Researcher: The target is the bacterial divalent-cation tolerance protein CutA: MTDKVVVFVTCGSASEAGRIARALVEERLAACVSISSSIRSVYRWGGKLCDDREVLLVIKTSRDLFDRVRRAVERMHSYQVPEVICLPVIDGAPNYLNWLAGELGGAAGPVTAPRKPRAGSTRRKK

The starting nanobody, numbered sequentially along its chain, is: EVQLVESGGGLVQAGGSLRLFCAASGFTVSDYTMAWLRQAPGKRREWVALINKYGYRDYADSVKDRFTISRDNAKNTVSLQMNSLKPEDTAIYFCARIEHKHHYLWGQGTQVTVSS

A model of the two together, with the target as the first chain:
């Protein structure tokens, strides 16, 4: 059993997505935020079928931090009603989940130089 | 009735400044994300600056550090201070209220022309 969650957020631009992702990681509200390339979102609005370009954030954090993550996203987001949804992690590689837990912290302070993820992680550099 | 009316456009020399204003009626500007977008001849409309309902501001890279979006809640207006103007800033500038995702309620636009 893990208390880790994944939060999905869609953004209107790569610039917005990058800004939100960096803020969440710097404040230790997320251990990692993956940023997609351009995605298509198909939906209805005003009785019309819409097909937009967006960017997806995949935010890795803990359940107890979700409300703080949601509020931070909402405060920085351009959309009137941002998509912010939380999905439970049913299971994960133990070393990865341990690294994830170690990167989350309550009190925000100046961020020290980041450490590499533990061996065996497939996380990409940046 | 919900309306957005832009003003302050005109002709200006490169390096100069202009201030655009957007007067809103029928709703309170501080309840929404308000934005400025622009459309140059032959180009798609692009966003320029926004201020969300919490006061957070963001800018397109091409105008960052030269343009400033502001909101005056008492007058129910949004403004765009444009400094160090360049010929590529020539466009029709639109004030917009963001509805949902990329759906906008638009004003009529105001022309800004920057001569070399």
């Amino acid at each position: 059993m893990t208390d880790k969650v994944v939060v999905f957020v869609t953004c209107g631009s790569a610039s917005e997505a990058g800004r939100i992702a960096r803020a969440l990681v710097e404040e230790r509200l997320a251990a990692c935020v993956s940023i997609s390339s351009s995605i298509r979102s198909v939906y209805r609005w005003g009785g019309k079928l819409c097909d937009d370009r967006e960017v997806l954030l995949v935010i890795k954090t803990s359940r107890d931090l979700f409300d703080r993550v949601r509020r931070a996203v909402e405060r920085m987001h351009s959309y009137q009603v941002p998509e912010v949804i939380c999905l439970p992690v049913i299971d994960g590689a133990p070393n990865y989940l341990n690294w994830l837990a170690g990167e989350l912290g309550g009190a925000a302070g100046p961020v020290t130089a980041p450490r590499k993820p533990r061996a065996g992680s497939t996380r990409r550099k940046k | 009735e919900v309306q957005l009316v832009e003003s302050g456009g005109g002709l200006v020399q490169a390096g100069g400044s202009l201030r655009l204003f957007c007067a809103a009626s029928g709703f309170t500007v501080s309840d929404y994300t308000m934005a400025w977008l622009r459309q140059a001849p032959g180009k798609r409309r692009e966003w320029v600056a926004l201020i969300n309902k919490y006061g957070y501001r963001d800018y397109a890279d091409s105008v960052k550090d030269r343009f400033t979006i502001s909101r005056d809640n008492a007058k129910n207006t949004v403004s765009l201070q444009m400094n160090s103007l360049k010929p590529e800033d020539t466009a029709i500038y639109f004030c917009a209220r963001i509805e949902h995702k990329h759906h906008y309620l638009w004003g009529q636009g105001t022309q800004v022309t920057v001569s070399s």

Modeller: All structures and outcomes here are computed predictions, not measurements.

Researcher: The first round puts phenylalanine in place of the binder's Leu50, in CDR2, and phenylalanine in place of His100, in CDR3. Is that harmful or helpful to the complex?

Modeller: Helpful, the prediction says, and both edits carry forward. Leu50 only grazes the target's Ser78, whereas Phe50 rests against His77 and Ser78 in that loop. Phe100 keeps histidine's contact with the target's Tyr43 and Trp45 and adds Val81. Larger nonpolar rings plausibly cover these surfaces better, though neither edit can take the credit alone.

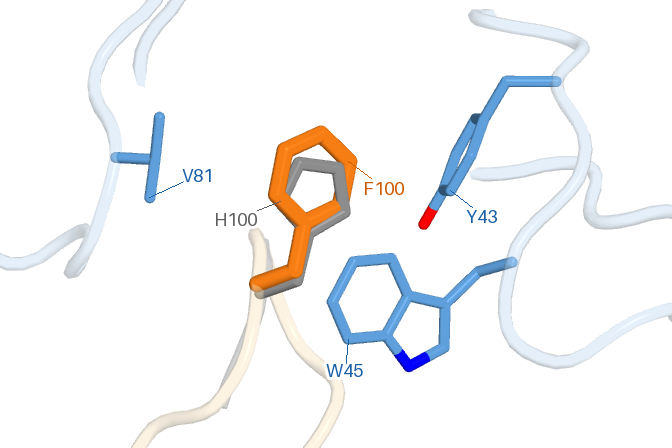
Phenylalanine in place of His100 beside the target's Tyr43, Trp45 and Val81, with the old side chain gray, the new one orange and target residues blue. These views use one predicted model apiece and draw its polar contacts as dashes; the description keeps to bonds found in a majority of the models.

Researcher: What do methionine in place of Phe50 and aspartate in place of Asn52, both in CDR2, do to binding?

Modeller: They are predicted to impair it severely. Asn52 normally hydrogen-bonds to the target's backbone at Arg75 and His77. Aspartate lacks its amide donor, and methionine lacks the ring of Phe50. Either could matter, but the variant's placement is too uncertain to read new contacts.

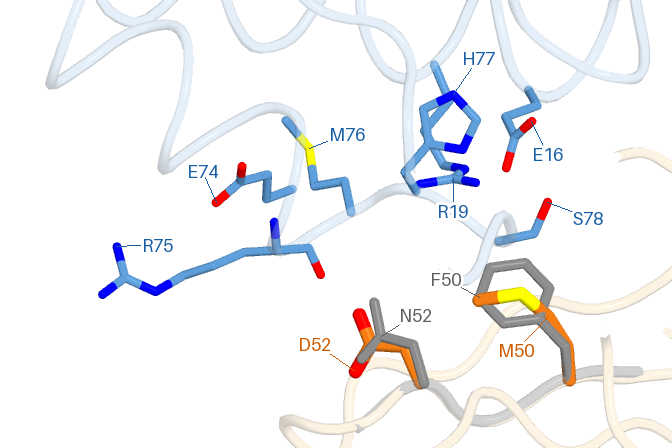
Methionine in place of Phe50 and aspartate in place of Asn52, laid onto the earlier design's pose near the target's Arg75, His77 and Ser78.

Researcher: With leucine in place of Phe50 and phenylalanine in place of Tyr54, also in CDR2, does the binder hold on as well?

Modeller: No, it is expected to hold less well. Leu50 touches the target's Ser78 but misses His77, and the binder's Asp58 stops packing against the target's Arg19. Phe54 lies against the target's helix at Glu74 and Arg75 just as tyrosine does, so the visible losses point toward position 50, without excluding the missing hydroxyl.

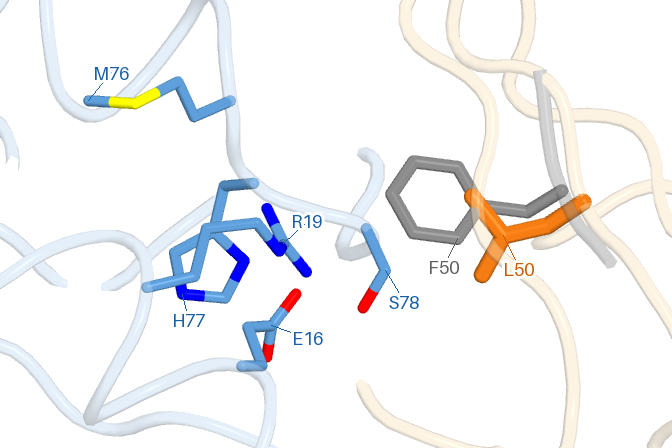
Leucine in place of Phe50 near the target's His77 and Ser78.

Researcher: Does a variant with asparagine in place of Lys53 and glycine in place of Asp58, both in CDR2, bind more tightly than the best design so far?

Modeller: No, predicted binding is weaker. Lys53 only brushes the target's Gln80, and Asn53 finds no lasting partner. Asp58, however, packs against the target's Arg19 and forms a salt bridge with it. Glycine offers neither charge nor side chain, so that seems the likelier cost.

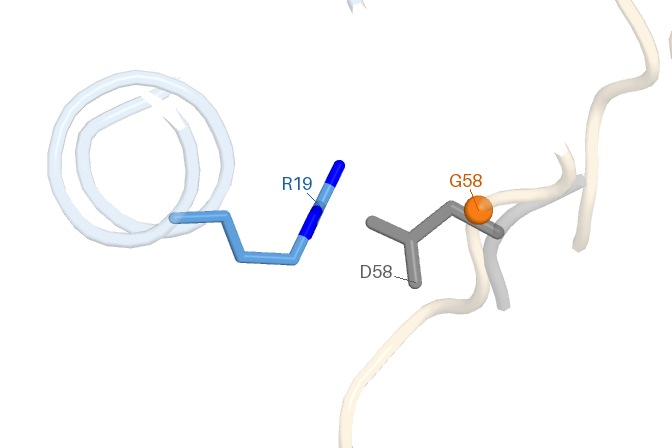
Glycine in place of Asp58 near the target's Arg19.

Researcher: Is threonine in place of Asp31, in CDR1, with arginine in place of Ile98, in CDR3, an improvement?

Modeller: Yes, a predicted improvement, and both edits join the best design so far. Position 31 keeps its hydrogen bond to the target's Gln80, made through backbone. Ile98 scarcely reaches the target's Ser78 and Gln80, while the longer, polar Arg98 hydrogen-bonds to Ser78 and leans on Tyr79. That may help, but so may removing the charge at 31.

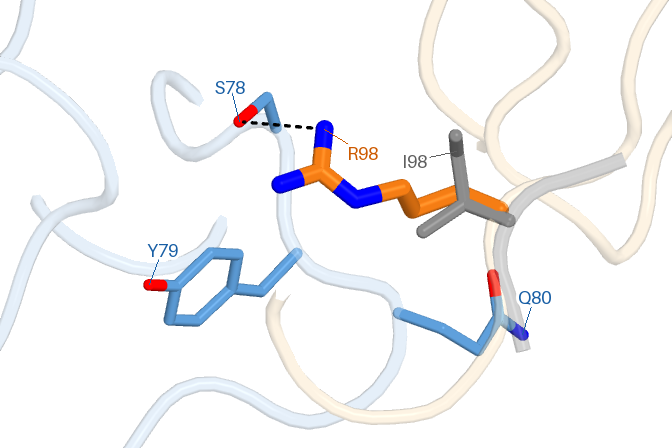
Arginine in place of Ile98 beside the target's Ser78, Tyr79 and Gln80.

Researcher: Is glutamate in place of Tyr54, with methionine in place of CDR3's Lys101, helpful or harmful?

Modeller: Very harmful, by prediction. Met101 preserves lysine's packing on the target's Tyr43, Glu54 and Tyr79, but cannot form its salt bridges to Glu54 and Glu83. The binder's new glutamate touches the target's Arg75 but loses Glu74, which may repel it. Both edits plausibly worsen the match of charges.

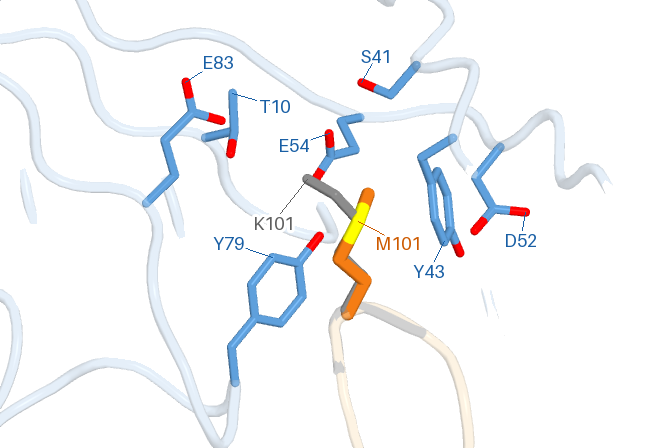
Methionine in place of Lys101 among the target's Tyr43, Glu54, Tyr79 and Glu83.

Researcher: How do leucine in place of Phe50 and leucine in place of Phe100 affect binding?

Modeller: They weaken it in the model. Leu50 again misses the target's His77, and Leu100 keeps Tyr43 and Trp45 but lets go of Val81. The binder's Lys101 also loses its salt bridge to the target's Glu83, and Thr33 and Asp58 lose packing. Smaller side chains seem to leave a looser fit.

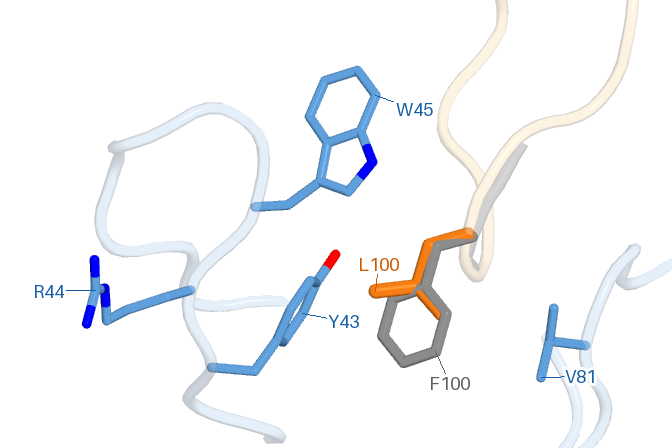
Leucine in place of Phe100 near the target's Tyr43, Trp45 and Val81.

Researcher: With arginine in place of Phe50 and leucine in place of Tyr54, does the binder keep its grip?

Modeller: No, its predicted grip is far weaker. Arg50 merely skims the target's Ser13 and Ser78, and Leu54 trades contact with Glu74 for Met76. The binder's Asn52 loses its hydrogen bonds to the target's backbone. New ones appear from the binder's Lys53 and Glu99, suggesting a shifted fit that does not compensate.

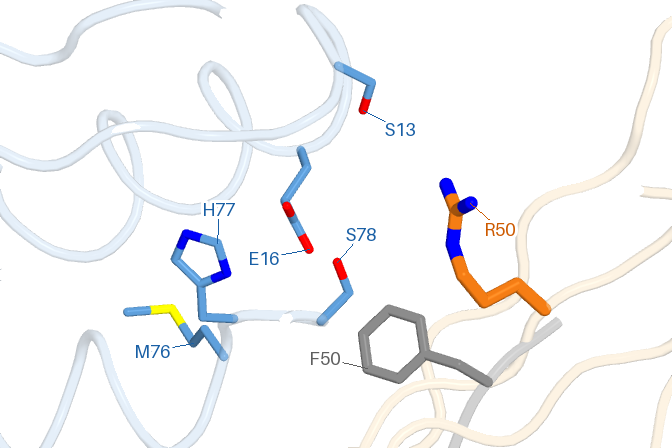
Arginine in place of Phe50 near the target's Ser13, His77 and Ser78.

Researcher: Does leucine in place of Phe50, with tyrosine in place of Phe100, give tighter binding?

Modeller: No, computed binding is much weaker. Leu50 loses the target's His77 as before, yet Tyr100 retains Tyr43, Trp45 and Val81. Since Leu50 paired with Leu100 fares less badly, the hydroxyl may be unwelcome in this nonpolar patch, though the contacts do not explain the size of the drop.

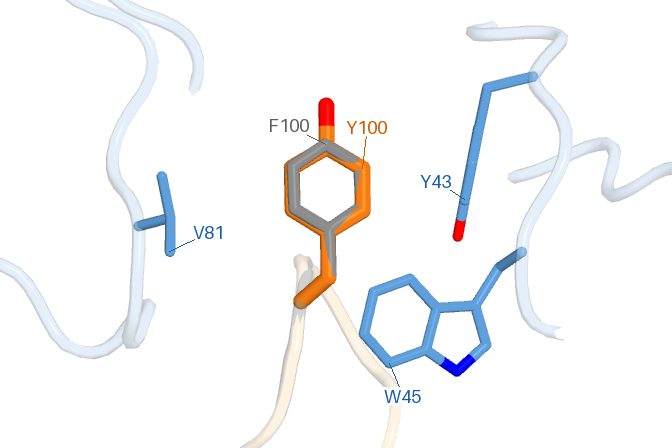
Tyrosine in place of Phe100 beside the target's Tyr43, Trp45 and Val81.

Researcher: Now that the design carries Thr31 and Arg98, is leucine in place of Phe50 with phenylalanine in place of Tyr54 an improvement?

Modeller: No, it is a predicted step backward here too. Phe54 keeps the target's Glu74 and Arg75, while Leu50 falls short of His77. The binder's Thr33 and Asp58 stop packing on the target's Ser78 and Arg19, respectively. That loss at Asp58 accompanies every return to Leu50, hinting that Phe50 helps seat its neighbours.

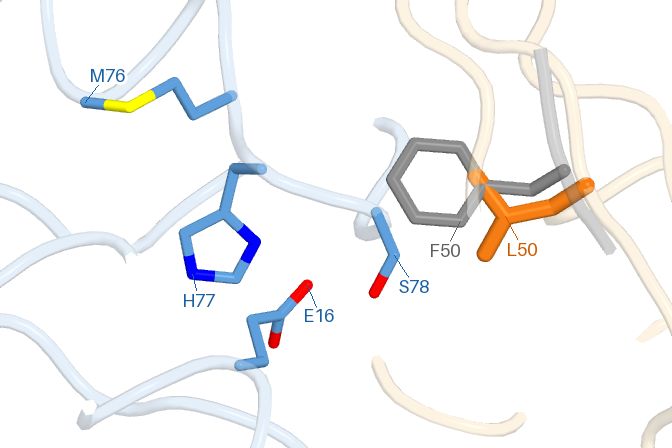
Leucine in place of Phe50 near the target's Met76, His77 and Ser78.

Researcher: Are threonine in place of Asn52 and isoleucine in place of Phe100 harmful or helpful?

Modeller: Harmful, according to the model. Ile100 touches the same target residues as phenylalanine. Thr52 keeps the hydrogen bond to the target's Arg75 backbone but not to His77, perhaps because it is shorter than asparagine. Phe50 also comes away from His77, and the binder's Thr33 loses its hydrogen bond to the target's Ser78, so the hold on this loop appears to slacken.

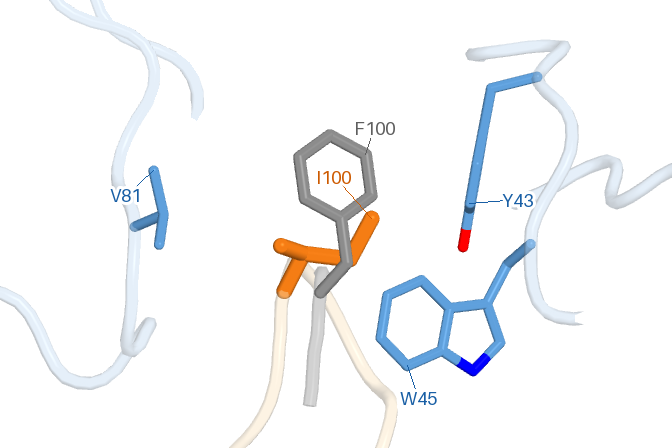
Isoleucine in place of Phe100 beside the target's Tyr43, Trp45 and Val81.

Researcher: What do glycine in place of Arg98 and lysine in place of His102, both in CDR3, do to binding?

Modeller: They are predicted to enhance it, and both are kept. His102 touches the target's Gly12 and Asp52 and hydrogen-bonds to the Arg53 backbone. Lys102 gives up Asp52 but hydrogen-bonds to the backbone of Gly12 as well as Arg53, a good use of a flexible amine. Gly98 abandons the target's Ser78 and Tyr79 and only brushes Gln80, so arginine's contacts are dispensable here. Whether glycine itself helps remains open.

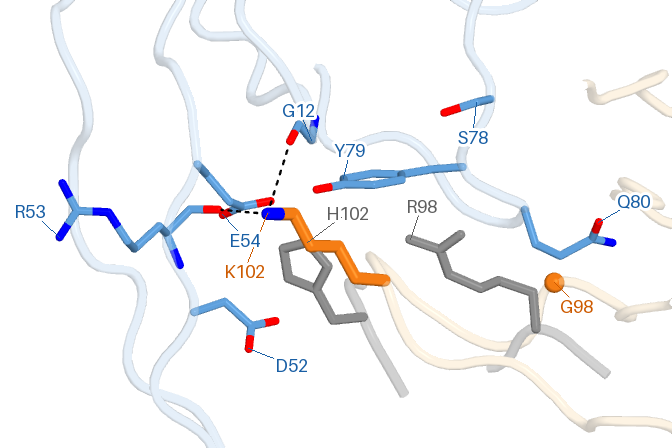
Lysine in place of His102 and glycine in place of Arg98 near the target's Gly12, Arg53, Ser78 and Gln80.

Researcher: With asparagine in place of CDR2's Tyr56 and serine in place of Gly98, does the binder hold on as well?

Modeller: No, the modelled hold is weaker. Tyr56 hydrogen-bonds to the target's Arg19 and spreads across Arg19, Arg75 and Met76. Asn56 offers only a hydrogen bond to the Met76 backbone. Ser98 adds one to the target's Gln80 backbone, but small polar contacts apparently cannot replace that broad ring.

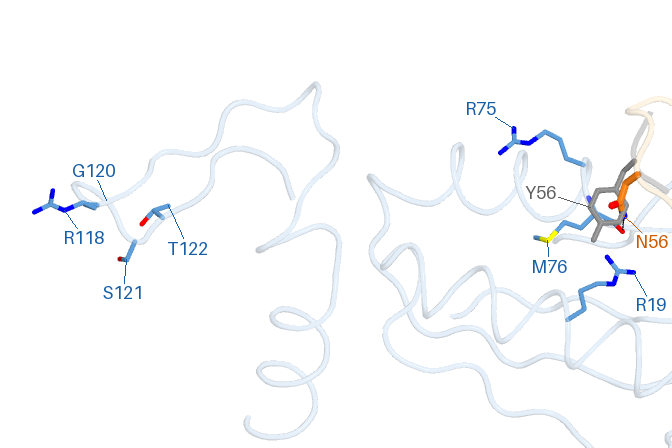
Asparagine in place of Tyr56 near the target's Arg19, Arg75 and Met76.

Researcher: Does methionine in place of CDR1's Tyr32, with phenylalanine in place of Asp58, tighten binding?

Modeller: No, binding is expected to be weaker. Met32 packs on the target's Gln80 as tyrosine does. Phe58 still touches the target's Arg19 but has no salt bridge. Together with the glycine variant, this suggests that the charge at 58 matters, although a second edit accompanies each.

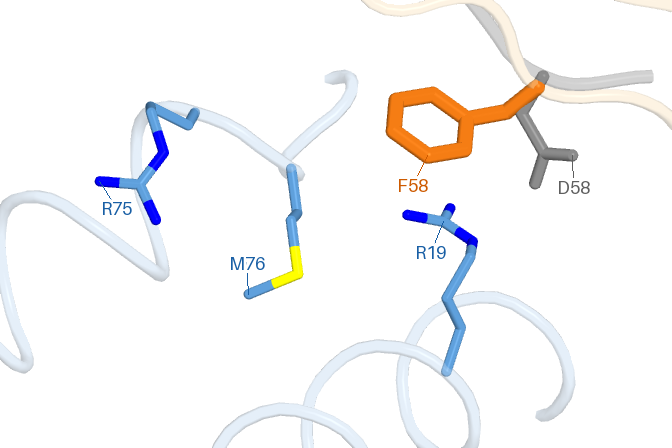
Phenylalanine in place of Asp58 beside the target's Arg19.

Researcher: Is threonine in place of Asn52, with glycine in place of Phe100, an improvement?

Modeller: No, the prediction is a large step backward. Thr52 again misses the target's His77, as does Phe50. Gly100 makes backbone hydrogen bonds with the target's Gln80 and Val81, but the packing on Tyr43, Trp45 and Val81 is gone. Thr52 with Ile100 costs less, albeit in an earlier design, suggesting that nonpolar bulk matters at 100.

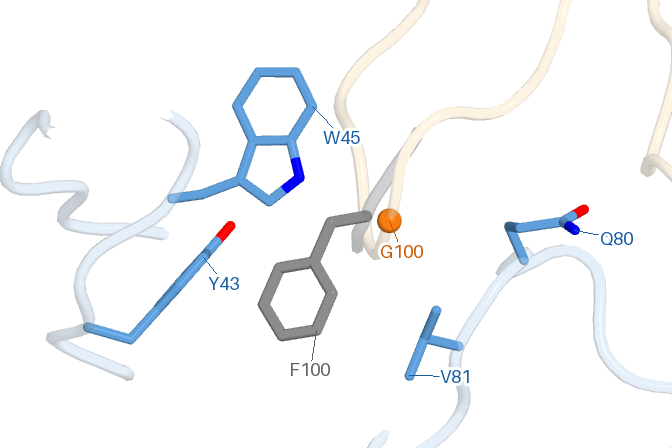
Glycine in place of Phe100 near the target's Tyr43, Trp45, Gln80 and Val81.

Researcher: Which design comes out best overall?

Modeller: The one carrying Thr31, Phe50, Gly98, Phe100 and Lys102, with a confidently modelled interface and predicted binding far better than the start: EVQLVESGGGLVQAGGSLRLFCAASGFTVSTYTMAWLRQAPGKRREWVAFINKYGYRDYADSVKDRFTISRDNAKNTVSLQMNSLKPEDTAIYFCARGEFKKHYLWGQGTQVTVSS

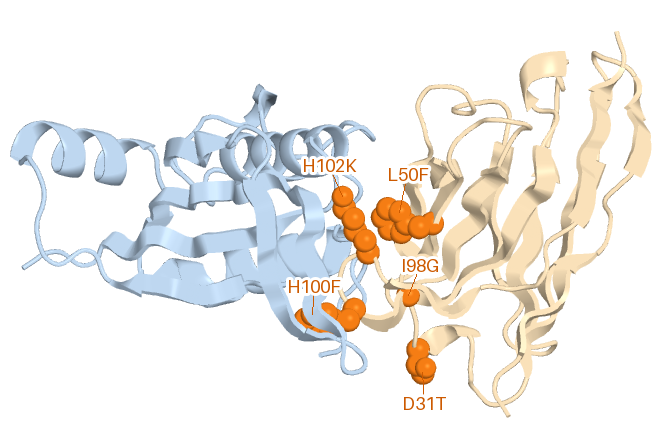
The whole final complex, with the target pale blue, the binder pale orange and side chains that differ from the start as orange spheres.

Researcher: What does this target want from a binder?

Modeller: The predictions favor phenylalanine at binder position 100, against the target's Tyr43, Trp45 and Val81, with His103 alongside on Tyr43 and Trp45. They favor positive charge at 101 for the target's Glu54 and Glu83, and a donor such as lysine at 102 for the backbone of Gly12 and Arg53.

In CDR2, they favor phenylalanine at 50 and asparagine at 52 to hold the target's stretch from Arg75 to Ser78, tyrosines at 54 and 56 against its helices, and aspartate at 58 opposite Arg19. Binder residues 31 to 33 secure the target's Ser78 and Gln80, while 98 needs no side chain.

With the caveat that edits come in pairs, the predictions argue against shrinking the rings at 50, 56 and 100, adding a hydroxyl at 100, putting charge at 50, 52 or 54, and neutralizing 58 or 101.